Scientist: The target is S-adenosylmethionine decarboxylase proenzyme: MGIHIIAEFLGVSPEKISKVEKLREILDRVVAKSNLHVISSSFHQFEPYGVSAVYLLSESHLSIHTWPEHSYAALDIFTCGKNGPAFKAFKLLVEELQPKTVKKKVIRREFLERKSGN

The starting design is a 76-residue minibinder: GSYELENMSDEERLEAALAEFMNWISDNPGASIAEARAKYAEGLRAFEKVDPNSPEYKQYDGFMKETLAEFIRRNQ

Here is the predicted structure of the unmutated complex.
């Protein structure tokens, strides 16, 4: 069973999302405080601004893509098993990035059928 | 049969309630604070059969409260 949070943050200060160095500081805090176990992370700096970041987690991932010229970030957080960390990470991202508007969808991932008929 | 269709764990029910409330807020950007409080209260029904001292109750209750608080802060 898993939780997938897909979100768009609008009205994010460009200074928080323009460069890898700043965004890495923010994301490292978020994953640490969320009790997510990081296996690895990968960051790409776009010129002149913008970042793509992916954290590979034990049974999950976190990714974010930013467009500072639009004050915008698109992110997703997927967890399996104990899914509280996904919700914690999302809350912390909102607190860190201070978007003016958040559009989000929470998808519950249920692969196994639950009824005797199928 | 019908028993198997309803065998969600306590944690799964609390997750579902939180997901529904979070999605409702996103789907209703023009909602009043009163409407959000009513939807929040509706979601708390999932908590009625869960031990209030359990880790999952405390965790998901916190998420529910912070979700409402964030909505209120944004709409003051």

How does it sit on the target?

Colleague: It has no reliable placement, so its contacts are unknown. All structures and outcomes here are computed estimates that only experiments could confirm.

Scientist: What does Y60R+E70F do in the binder's helix 3?

Colleague: The predicted effect is negative, and the pose stays uncertain. One swap trades a ring for a charge and the other does the reverse, but their effects cannot be separated.

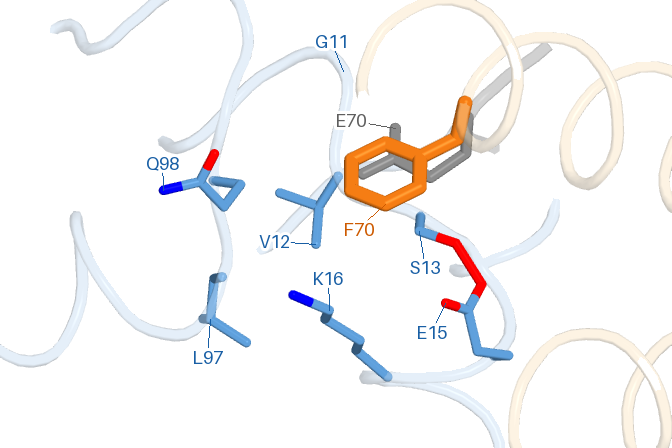
E70F is overlaid near target Lys16, Leu97 and Gln98, with the old side chain gray, the new one orange and target residues blue. Throughout, dashed lines are the polar contacts of just the one model drawn; the description keeps to bonds found in a majority of the models.

Scientist: And S26W, in helix 1?

Colleague: It gives a predicted loss against the start. Tryptophan may be too bulky to replace the small serine, though no dependable pose shows this.

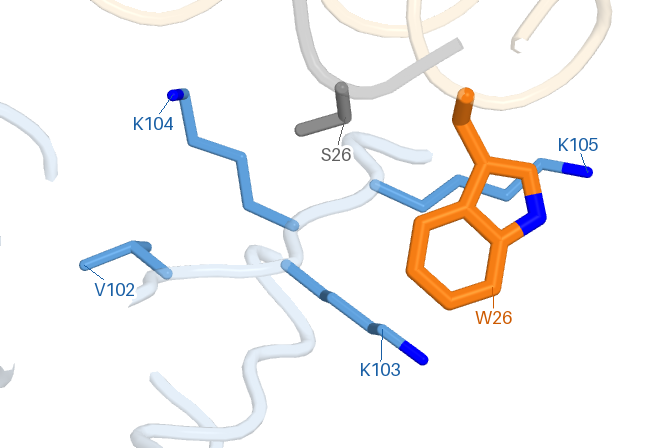
S26W is shown with target Val102, Lys103, Lys104 and Lys105.

Scientist: What about R74Y, in helix 3?

Colleague: That is predicted to be damaging. The binder remains unplaced, so a need for arginine's reach or hydrogen-bond donors is only a guess.

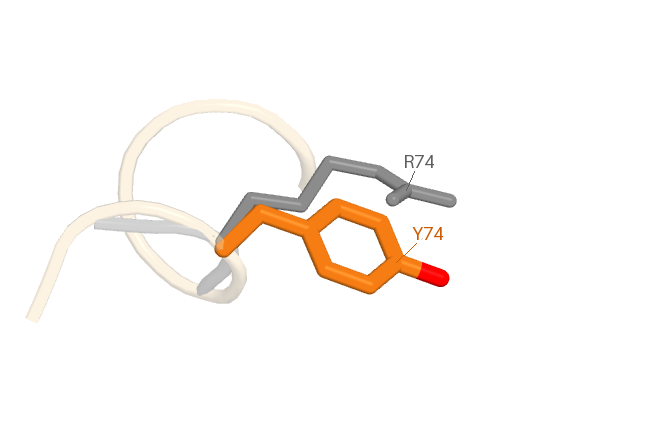
R74Y is overlaid, with no target residue close enough to draw.

Scientist: E15S+N23E moves a negative charge along helix 1. What follows?

Colleague: A predicted loss, leaving the start as the running best. There are no trustworthy contacts to explain it, and either swap could be responsible.

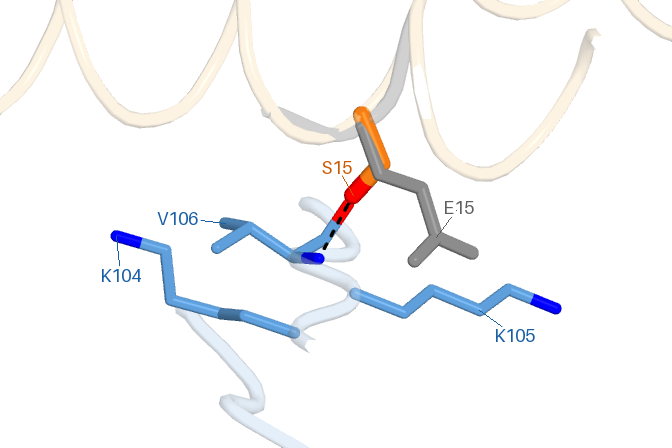
E15S is overlaid near target Lys104, Lys105 and Val106.

Scientist: How does D27L fare in the same helix?

Colleague: Its predicted effect is negative. A hydrophobic side chain replaces an acid, but the pose is still unsettled and the reason unclear.

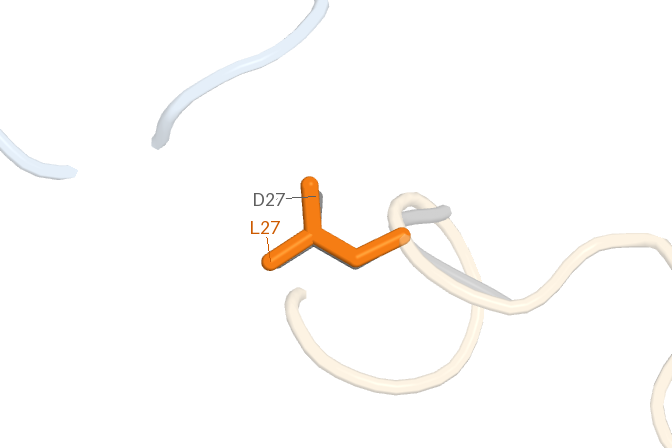
D27L is overlaid, with no target residue nearby.

Scientist: What about E6P+Q59E, in a loop and helix 3 respectively?

Colleague: The pair brings a predicted gain and becomes the running best, now with a defined pose. Pro6 makes no lasting target contact, and Glu59 only grazes target Gly84. Proline might stiffen the loop, or glutamate might suit this lysine-rich surface, but neither swap is isolated.

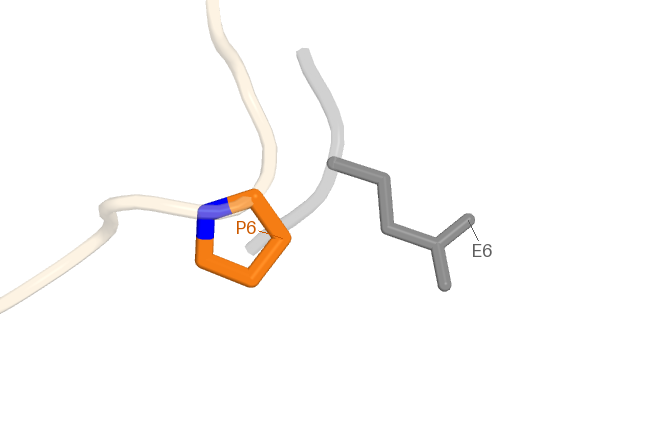
E6P is shown with no target residue in range.

Scientist: Suppose E59R then reverses the charge beside target Gly84?

Colleague: The predicted loss is large, so Glu59 stays. The variant has no clear placement, perhaps because arginine is repelled by nearby target Lys82. Charge can matter even where contact is light.

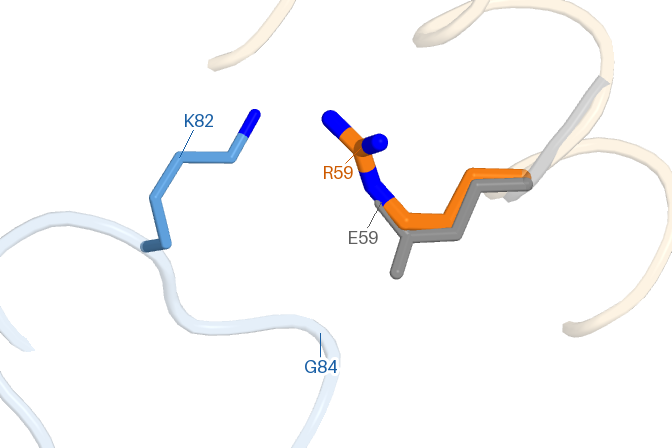
E59R is overlaid near target Lys82 and Gly84.

Scientist: What does E15K+S26R change?

Colleague: Binder Glu15 rests against target Ile3 and Asn83, hydrogen-bonding to the latter. Ser26 lies against target Lys104 and hydrogen-bonds to its backbone and side chain. Replacing both is predicted to be very damaging. The pose becomes uncertain, plausibly because long, positive side chains disrupt those bonds on an already basic surface.

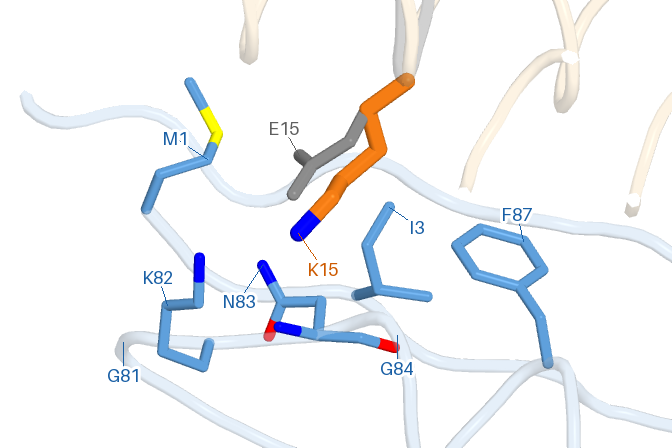
E15K is overlaid near target Ile3, Lys82, Asn83 and Phe87.

Scientist: And L5I, where the binder's loop leucine brushes target Glu110?

Colleague: It is predicted to be tolerated, without displacing the running best. Ile5 has no persistent contact, and binder Ser26 loses a hydrogen bond to target Lys104. Leucine's exact shape seems unimportant here.

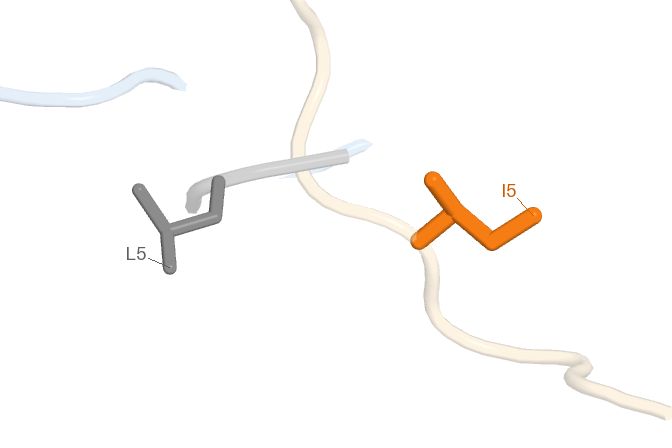
L5I is overlaid, with no target residue close by.

Scientist: L5V+E15L alters that leucine along with the glutamate against target Ile3 and Asn83. What happens?

Colleague: The predicted effect is strongly negative, and the binder loses its defined pose. Leucine cannot make Glu15's hydrogen bond, which makes it the likelier cause, although valine may contribute.

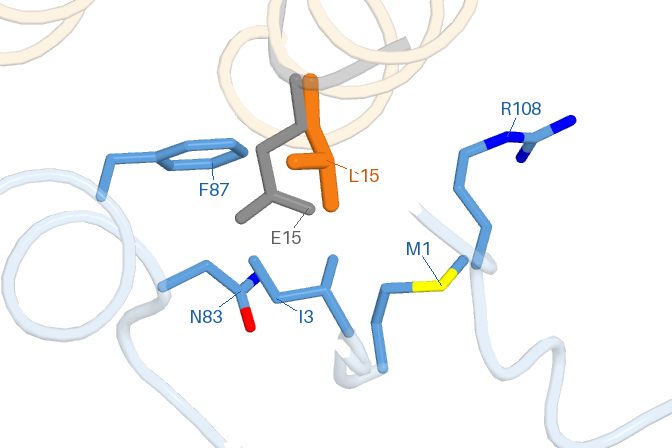
E15L is shown with target Met1, Ile3, Asn83, Phe87 and Arg108.

Scientist: How about L5D+E11V?

Colleague: Leu5 has its light contact with target Glu110, while Glu11 in helix 1 forms a salt bridge with target Lys82. The variant is predicted to be advantageous, and both swaps carry forward. Asp5 just reaches target Arg114, and Val11 has no steady partner. Aspartate may add some attraction, or the salt bridge may have been worth little, but the contacts leave this unresolved.

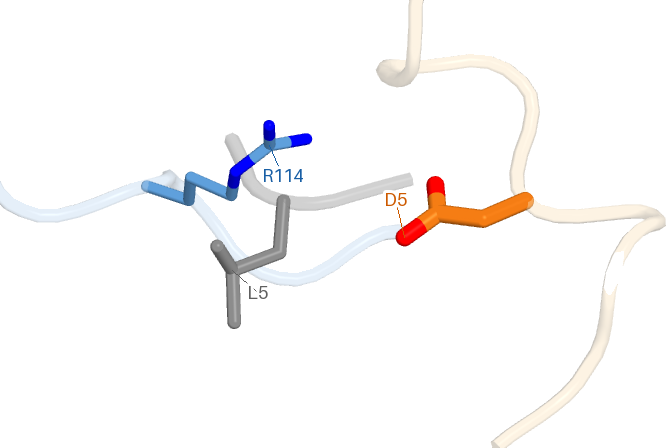
L5D is overlaid near target Arg114.

Scientist: D5L+I25T restores leucine where Asp5 grazes target Arg114, and replaces a helix 1 isoleucine that skims target Lys104. How does it compare?

Colleague: The predicted effect is about neutral, so the running best stands. Leu5 holds no contact. Thr25 hydrogen-bonds to target Lys104, but binder Ser26 loses a bond to that lysine, and binder Arg74 loses one to the backbone of target Pro99. These changes may offset each other.

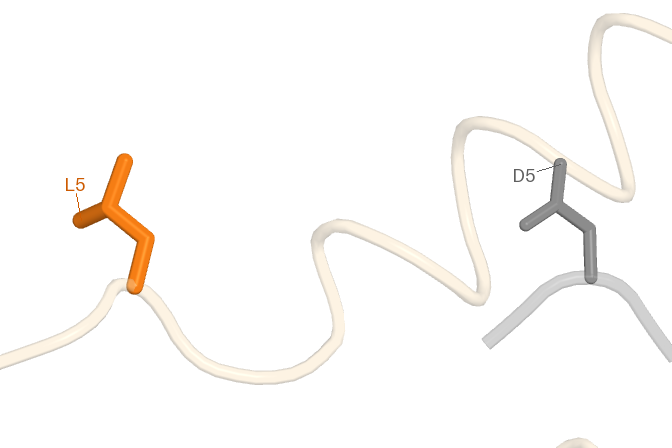
D5L is overlaid, with no target residue within range.

Scientist: What of E70D, shortening a helix 3 acid that lightly touches target Val94?

Colleague: A predicted gain makes this the running best. Asp70 has no stable target contact, while binder Asn7 gains a hydrogen bond to the backbone of target Lys115. Drawing a charge back from hydrophobic valine might help, though the local contacts offer no firm explanation.

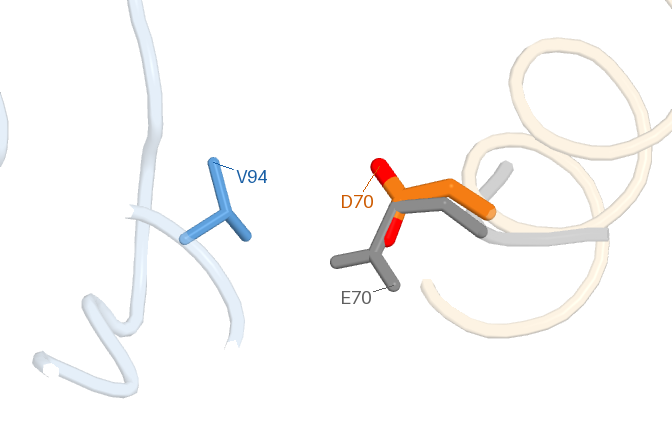
E70D is shown with target Val94.

Scientist: Binder Tyr60 lies against target Phe87. What does Y60V do?

Colleague: It causes a large predicted loss, and no reliable pose remains. Valine is probably too short to replace the packing between the rings, and it is also less suited to a helix.

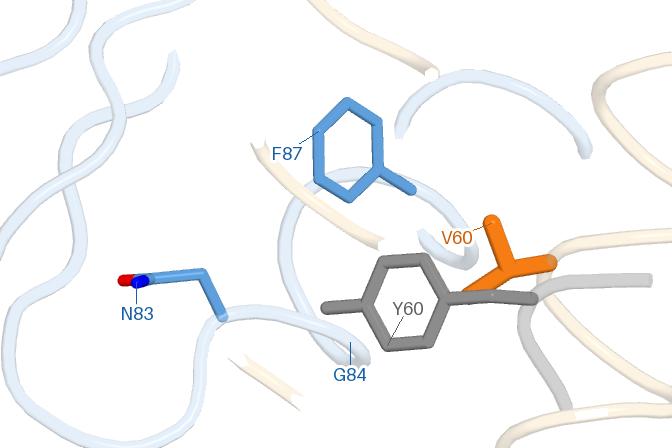
Y60V is shown with target Asn83, Gly84 and Phe87.

Scientist: And E66W, where a helix 3 glutamate rests on target Lys91?

Colleague: The predicted effect is strongly positive, and the swap is kept. Trp66 nestles against target Phe90, Lys91 and Val94 and hydrogen-bonds to Glu95. Its broad ring likely covers a hydrophobic patch while its NH serves the neighboring acid. That apparently outweighs losing binder Asn7's bond to target Lys115 and binder Glu12's salt bridge with target Arg114.

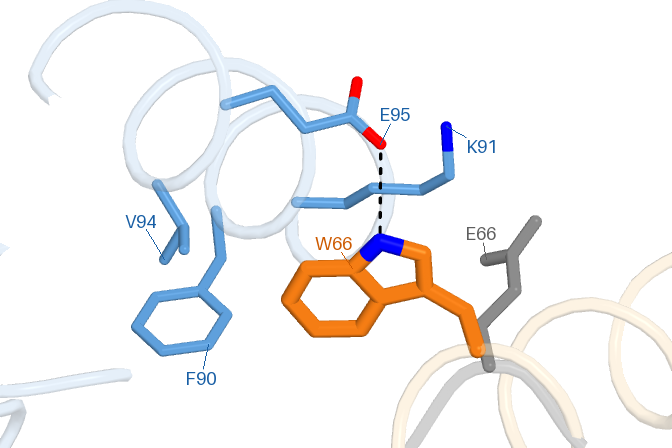
E66W is shown with target Phe90, Lys91, Val94 and Glu95.

Scientist: What about A16M, enlarging a helix 1 alanine that sits against target Arg108?

Colleague: It is predicted to be tolerated, but is not carried forward. Met16 still meets Arg108, and binder Glu12 gains contact with target Met1. There seems to be room for a longer side chain, with little reward.

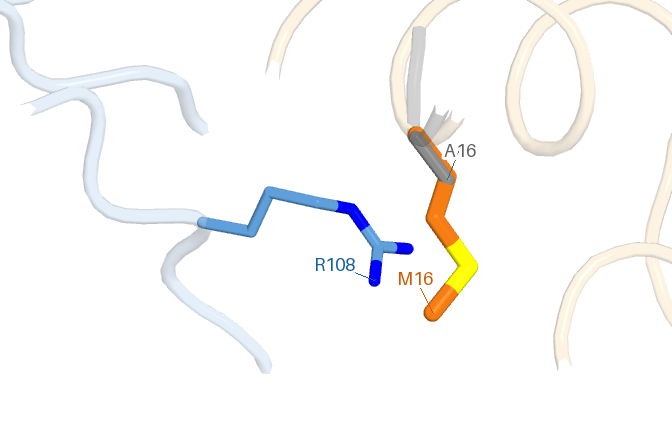
A16M is shown with target Arg108.

Scientist: Which design is best overall?

Colleague: The one carrying L5D+E6P+E11V+Q59E+E66W+E70D, with a large predicted gain over the start and a confidently modelled interface: GSYEDPNMSDVERLEAALAEFMNWISDNPGASIAEARAKYAEGLRAFEKVDPNSPEYKEYDGFMKWTLADFIRRNQ

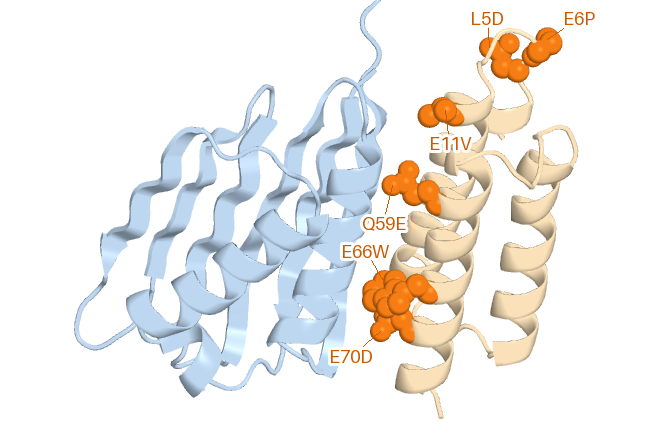
The whole complex shows the target in pale blue, the binder in pale orange and side chains that differ from the start as orange spheres.

Scientist: What does this target want from a binder?

Colleague: The predictions favor two helices covering its hydrophobic surface. Binder Leu18, Met22, Tyr60 and Phe63 gather around target Phe87, and Trp66 extends the cover across target Phe90 and Val94. Large aromatics are preferred at 60 and 66, while alanine suffices at 16 and 19 against target Arg108.

They also favor hydrogen-bonding side chains around that core: binder Glu15 to target Asn83, and binder Asn23, Ser26 and Arg74 to the target backbone at Val106, Lys104 and the Pro99–Lys100 stretch, respectively. Glutamate suits position 59 and aspartate position 70, despite little direct contact.

The predictions argue against arginine at 59, valine at 60, tyrosine at 74 and bulk at 26. Replacing Glu15 looks costly too, although that evidence comes entirely from paired swaps.